Substitutions in a nanobody directed at the chaperone HypC/HupF

The surface that the binder covers on HypC/HupF, a bacterial hydrogenase assembly chaperone, is made up of short stretches of strand and their adjoining loops. Methionines and aromatic and aliphatic side chains lie there among polar and charged ones. The binder is a nanobody (VHH), and residues are numbered sequentially along each chain rather than by an antibody scheme.

Target sequence: MCLGIPGRVVRMLDGYGGQLALVDVAGEHRKVNVGMLPEETFAEGDWVVIHMGFVVEKTDAAGAQAALEGLELMGRGRPESLGGAP

Starting nanobody: EVQLVESGGGLVQAGGSLRLFCAASGFTVSDYHMAWLRQAPGKRREWVALIFSDGSTNYAKSVKDRFTISRDNAKNTVSLQMNSLKPEDTAIYFCAKADPDELLLIDSWGQGTQVTVSS

Here is the predicted structure of the unmutated complex.
């Protein structure tokens, strides 16, 4: 399992067979693929964990905070990777 | 031209193993995210395993610890080692490519390869 970046769903995008959502990652809206979790639904405000542009987990605010804390422990860098990482 | 060709499917007893292969041409597999999908009769197509361009992997919960996705850059292939097979793994398996910039899986490129697990 890869380390993921937390984000918050803004909305699903039209087209693409329902595979893409717009997600807020550290204040930037990014397109991400949700296709790995076909049984999940995604609505505005839902929390997700993202790796390289793909949602790998649906989570909640606590899980998103844990993912963010994990990134800080590994890199200690600012969360620039949250803004641009896939 | 871009092509993905699946092979390695067959009939196997429960508890057995199979290894699937996906031969790619027209692009370099390590530049993309590569995936195995499957579709069982009467069910929606589902993700099975993904290998990201950085080499990290992710698996559907139902196959984690039983299946392993890997790639062979010298042969430009992706494979899926399937161990401890169960009847519910019966499906047509498809190889898929995702462009890291487009973040979309391209739809299946062929007929896939049938895996049938008998009890």
């Amino acid at each position: 399992m890869c380390l993921g970046i937390p984000g918050r769903v803004v909305r699903m995008l039209d087209g693409y067979g329902g595979q893409l959502a717009l997600v807020d990652v550290a204040g930037e809206h990014r397109k991400v693929n949700v296709g790995m979790l076909p049984e999940e639904t995604f609505a505005e405000g839902d929390w997700v964990v993202i790796h390289m542009g793909f949602v790998v987990e649906k989570t909640d605010a606590a899980g998103a905070q844990a993912a963010l804390e994990g990134l800080e422990l590994m890199g200690r860098g600012r969360p620039e990777s949250l803004g641009g990482a896939p | 031209e871009v092509q993905l060709v699946e092979s390695g499917g067959g009939l196997v007893q429960a508890g057995g193993s199979l290894r699937l292969f996906c031969a790619a041409s027209g692009f370099t597999v390590s530049d993309y995210h590569m995936a195995w999908l499957r579709q069982a009769p009467g069910k929606r197509r589902e993700w099975v395993a993904l290998i990201f361009s950085d080499g990290s992997t992710n698996y559907a919960k139902s196959v984690k610890d039983r299946f392993t996705i890997s790639r062979d850059n010298a042969k430009n292939t992706v494979s899926l080692q399937m161990n401890s097979l169960k009847p519910e793994d019966t499906a047509i398996y498809f190889c898929a490519k995702a462009d890291p910039d487009e973040l979309l899986l391209i739809d299946s490129w062929g007929q896939g390869t049938q895996v049938t697990v008998s009890s």

All structures and effects on binding are computed, not measured, and reflect how a structure prediction model judges the interface. Each trial substitutes residues in the parent, meaning the best nanobody design up to that point.

Trial 1. L50G/L103Y removes a side chain in CDR2 and adds an aromatic ring in CDR3. The starting design cannot be placed reliably on the target, so neither leucine has assignable contacts. The predicted effect on binding is detrimental. The variant also lacks a reliable pose, leaving the loss unexplained.

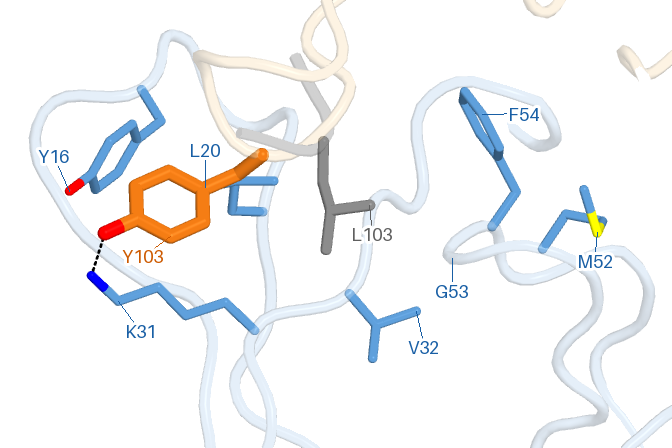
The L103Y site, with the old side chain in gray, the new one in orange, and target residues including Y16, L20, K31 and F54 in blue. In every panel, a dashed line is a polar contact in that particular model; some don't hold up in repeat predictions, and the text doesn't count them.

Trial 2. L103G strips the side chain from the same CDR3 leucine, whose partners are unknown. The prediction places the variant level with the parent. Its pose is still uncertain, and the parent is kept.

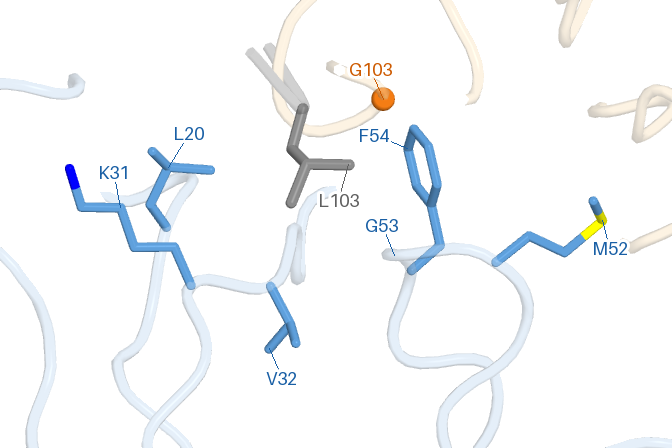
L103G, shown with target residues including L20, K31 and F54.

Trial 3. L103P puts proline, which restricts the backbone, at that position. With this substitution, the target is expected to find the nanobody an essentially unchanged partner. Neither a more flexible nor a more rigid residue here is enough to settle the pose.

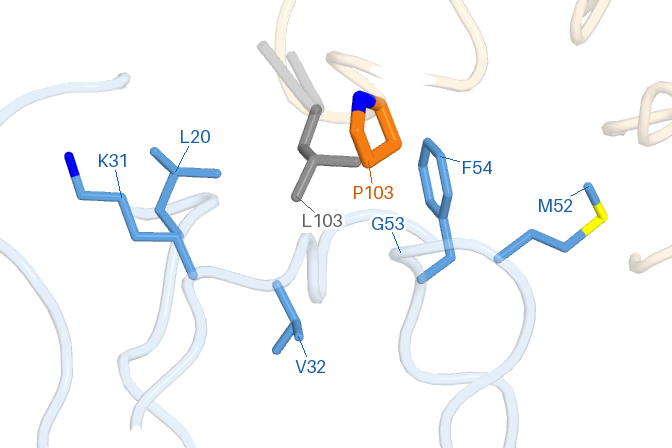
L103P, shown with target residues including L20, K31 and V32.

Trial 4. S56R exchanges a small CDR2 serine, also without defined contacts, for a long cationic side chain. After S56R, the binder shows approximate parity with the parent in predicted affinity. No dependable binding mode emerges.

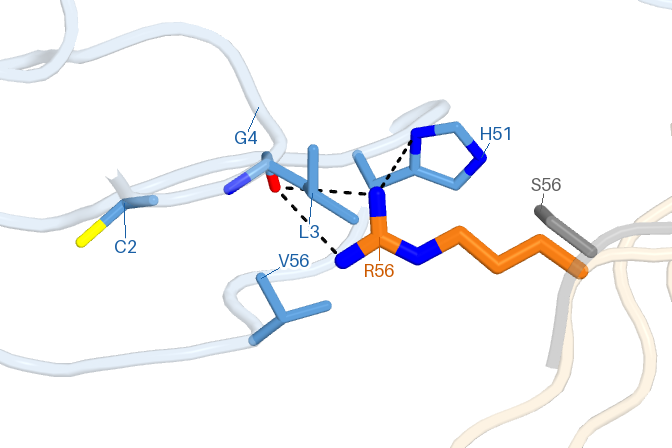
S56R, shown with target C2, L3, G4, H51 and V56.

Trial 5. L104I moves the branch point of another CDR3 leucine whose contacts are unresolved. This keeps modelled affinity about the same. The placement remains doubtful, and the starting design stays the parent.

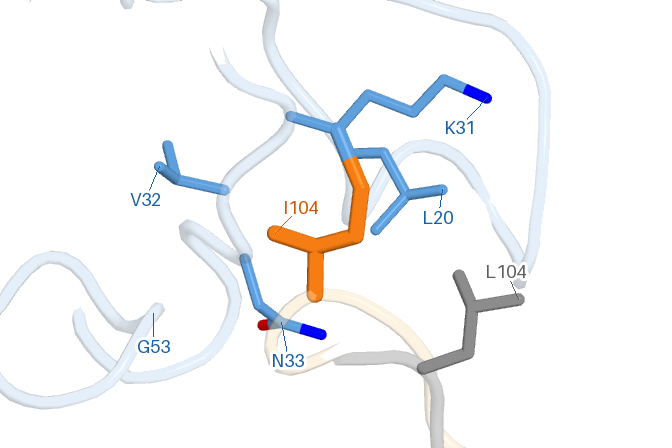
L104I, with the old binder laid onto the new pose, near target L20, K31 and N33.

Trial 6. F52A/E102D removes a CDR2 ring and shortens a CDR3 acidic side chain, neither with known partners. In predicted binding, the variant is impaired. Without a trustworthy pose, contacts cannot explain the loss, and either substitution could be responsible.

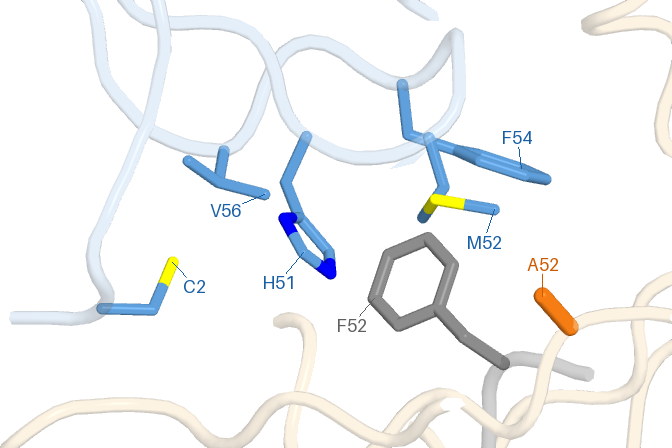
The F52A site, shown with target C2, H51, M52, F54 and V56.

Trial 7. S56Q/L103G pairs a CDR2 glutamine with the glycine of trial 2, again replacing residues with undefined contacts. The computed effect on binding is favorable, and the variant becomes the parent. The nanobody now has a credible pose, in which Q56 rests against target C2 and H51 and hydrogen-bonds to the backbone of target L3, while G103 makes no consistent contact. Since L103G alone is neutral, the glutamine probably matters, although it may need the glycine alongside it.

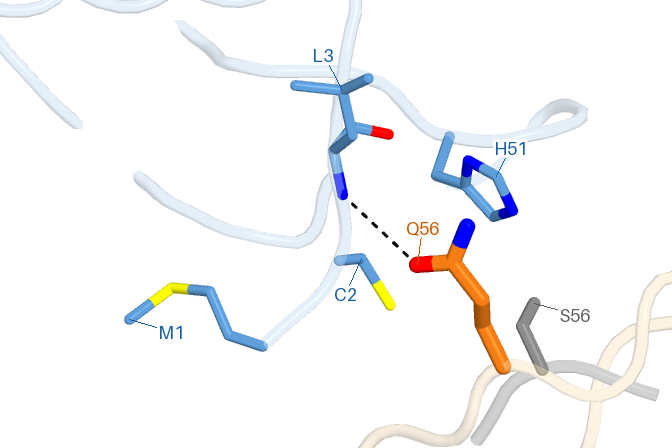
The S56Q site, shown with target M1, C2, L3 and H51.

Trial 8. N58M replaces a CDR2 asparagine that lies against target M36 and V56. The prediction places the variant far above the parent, and it is carried forward. The methionine keeps both contacts and also reaches target L37. A long, flexible, nonpolar side chain probably suits this hydrophobic patch better than a short amide.

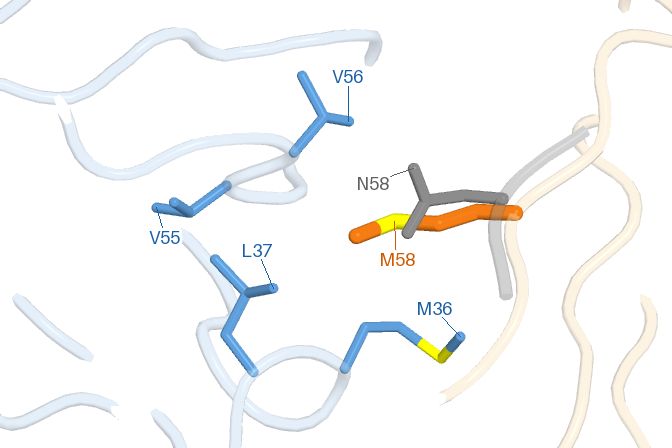
N58M, shown with target M36, L37, V55 and V56.

Trial 9. M58A cuts back the methionine that contacts target M36, L37 and V56. The target is expected to find this nanobody a looser partner. Alanine only grazes target M36 and V56, which suggests that the position needs reach as well as nonpolar character.

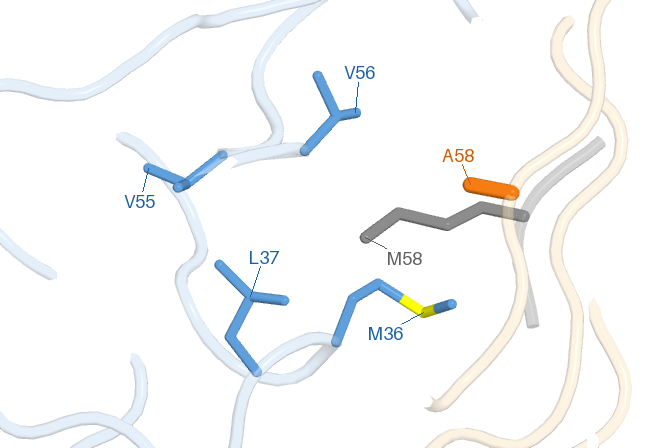
M58A, shown with target M36, L37, V55 and V56.

Trial 10. L50Q introduces an amide where leucine sits against target M36 and F54. After L50Q, the binder shows a large loss in predicted affinity. Glutamine touches the same two residues, and binder A98 gains a contact with target F54, so lost contacts do not explain the result. The likely cost is the burial of a polar group against nonpolar side chains.

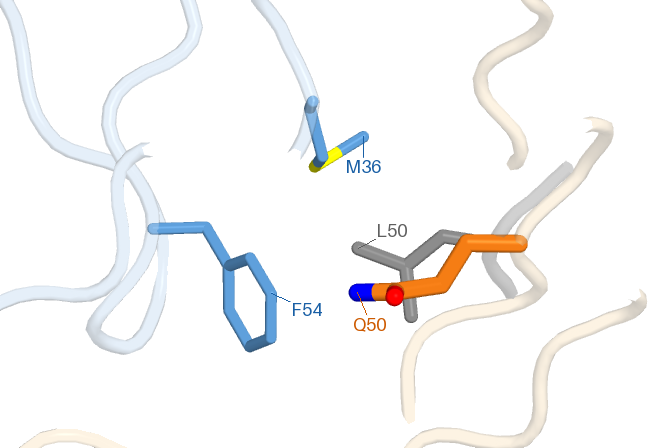
L50Q, shown with target M36 and F54.

Trial 11. H33Q/D54I alters two hydrogen-bonding residues. In CDR1, H33 bonds to the backbone of target M52 and lies against target M52 and F54; in CDR2, D54 bonds to target H51 and also contacts target M52. The pair sharply lowers modelled affinity. The pose is no longer reliable, plausibly because those bonds help to orient the nanobody, though the two effects cannot be separated.

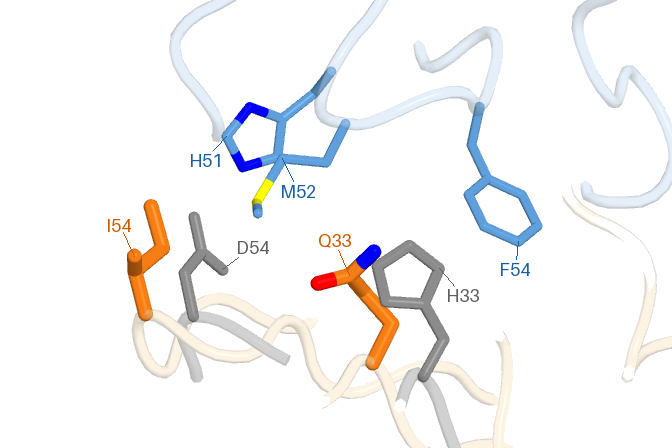
H33Q/D54I, shown with target H51, M52 and F54.

Trial 12. M58V/G103P replaces the methionine on target M36, L37 and V56, together with a glycine that in this parent brushes target L20 and N33. Predicted binding is severely impaired. V58 only skims target V56, P103 only skims target Y16 and L20, and the pose shifts. Binder L104 gains packing against target N33, but binder H33 loses its hold on target M52, and framework W47 leaves target F54. Valine's short reach and proline's rigidity may both contribute.

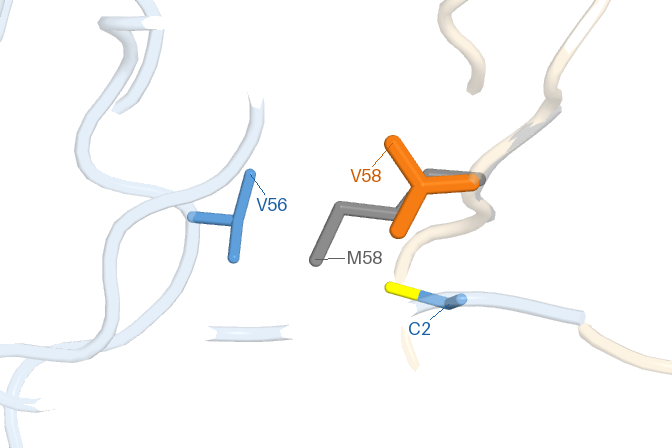
The M58V site, with the old binder laid onto the new pose, shown with target C2 and V56.

Trial 13. L50N/S53K changes the leucine against target M36 and F54 and a CDR2 serine in slight contact with target M52. The computed effect on binding is strongly detrimental. The variant cannot be placed with confidence. A penalty for polarity at position 50 would agree with trial 10, but the lysine may share the responsibility.

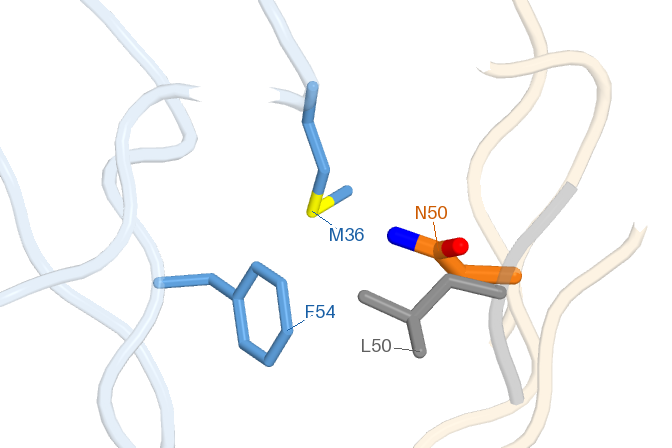
The L50N site, shown with target M36 and F54.

Trial 14. L50W puts a large aromatic side chain where leucine meets target M36 and F54. The prediction places it far below the parent. No reliable pose remains, and tryptophan is probably too bulky. Taken with L50Q, this suggests that both size and nonpolar character matter here.

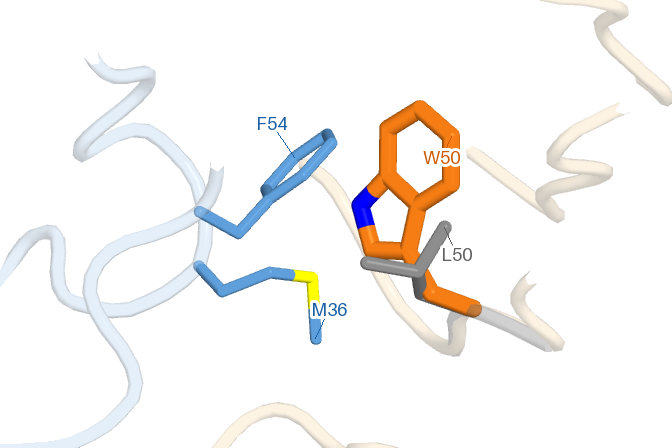
L50W, with the variant laid onto the earlier design's pose, shown with target M36 and F54.

Trial 15. G103W/L104G moves bulk one position along CDR3. In the parent, G103 brushes target L20 and N33, while L104 lies on target G53 and F54 and hydrogen-bonds through its backbone to target N33. The target is expected to find this variant a tighter partner, and it becomes the parent. W103 settles against target Y16, L20 and K31 and takes over the backbone bond to target N33, whereas G104 makes only light contacts. Binder I106 gains a backbone hydrogen bond to target Y16, and binder L105 loses contact with target L20. The indole may cover this surface while glycine gives the loop room to adjust, but neither substitution is tested alone.

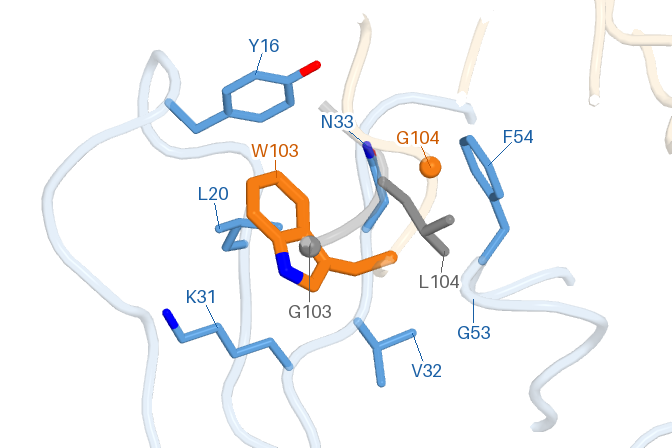
G103W/L104G, shown with target residues including Y16, L20, K31, N33 and F54.

Trial 16. M58N restores the original asparagine in place of the methionine on target M36, L37 and V56. After M58N, the binder shows a loss in predicted affinity. The contact with target L37 disappears, as does the bond from binder W103 to target N33, although binder F52 gains a contact with target V56. The advantage of a long nonpolar side chain thus appears to persist with the altered CDR3.

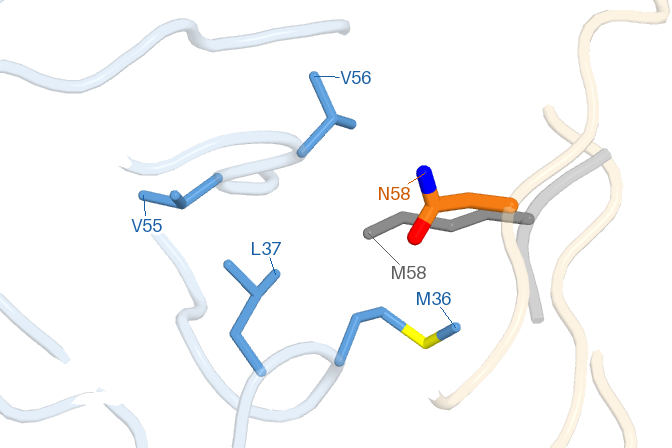
M58N, shown with target M36, L37, V55 and V56.

Trial 17. S53E/W103L replaces the serine that grazes target M52 and the tryptophan that covers target Y16, L20 and K31 and bonds to target N33. The pair greatly lowers modelled affinity. E53 sits against target M52, but L103 retains only target K31, and the backbone bond to target N33 passes to binder G104. Loss of the broad aromatic contact is a plausible cause, though a cost from the new charge cannot be excluded.

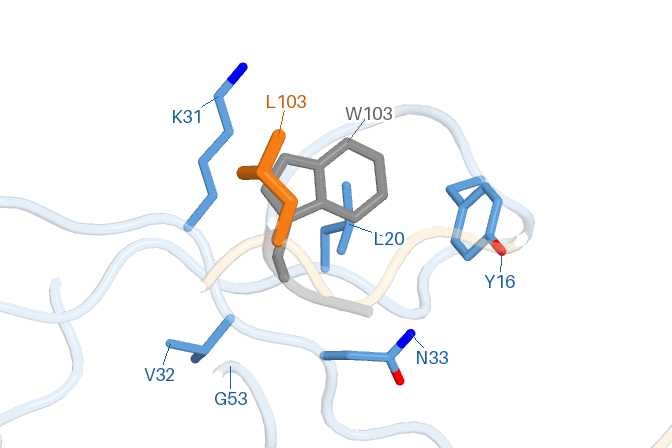
The W103L site, shown with target residues including Y16, L20, K31 and N33.

The best design overall is that of trial 15. It carries S56Q/N58M/L103W/L104G relative to the starting nanobody and is predicted to bind far better, with a confidently modelled interface.

Final nanobody: EVQLVESGGGLVQAGGSLRLFCAASGFTVSDYHMAWLRQAPGKRREWVALIFSDGQTMYAKSVKDRFTISRDNAKNTVSLQMNSLKPEDTAIYFCAKADPDEWGLIDSWGQGTQVTVSS

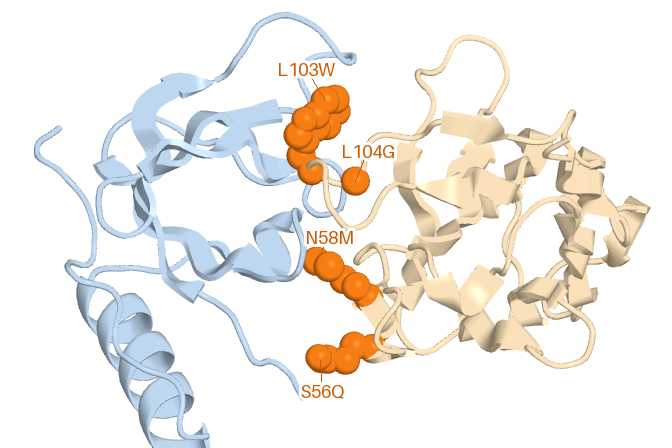
The final complex, with the target in pale blue, the binder in pale orange, and side chains that differ from the start as orange spheres.

The predictions favor a binder that covers the hydrophobic surface around target M36 and F54 with well-fitted nonpolar side chains. Binder position 50 does best with leucine, and position 58 with methionine, which is long enough to reach target L37. Two aromatic binder residues complete this cover, although neither is varied alone: W47 lies on target G35, M36 and F54 and hydrogen-bonds to target Q19, and F52 lies on target H51, M52 and F54.

Alongside these, the predictions favor keeping binder H33 and D54, which hydrogen-bond to the target's M52 backbone and H51, respectively. In CDR3 they favor tryptophan at 103 paired with glycine at 104, an arrangement that engages target Y16, L20, K31 and N33, with binder L105 and I106 also holding target Y16. Glutamine at 56 accompanies the first credible pose, though it is not among the main final contacts. The changes to avoid, on the computed evidence, are polar or very bulky residues at 50, short side chains at 58, joint replacement of H33 and D54, and probably a smaller residue in place of W103.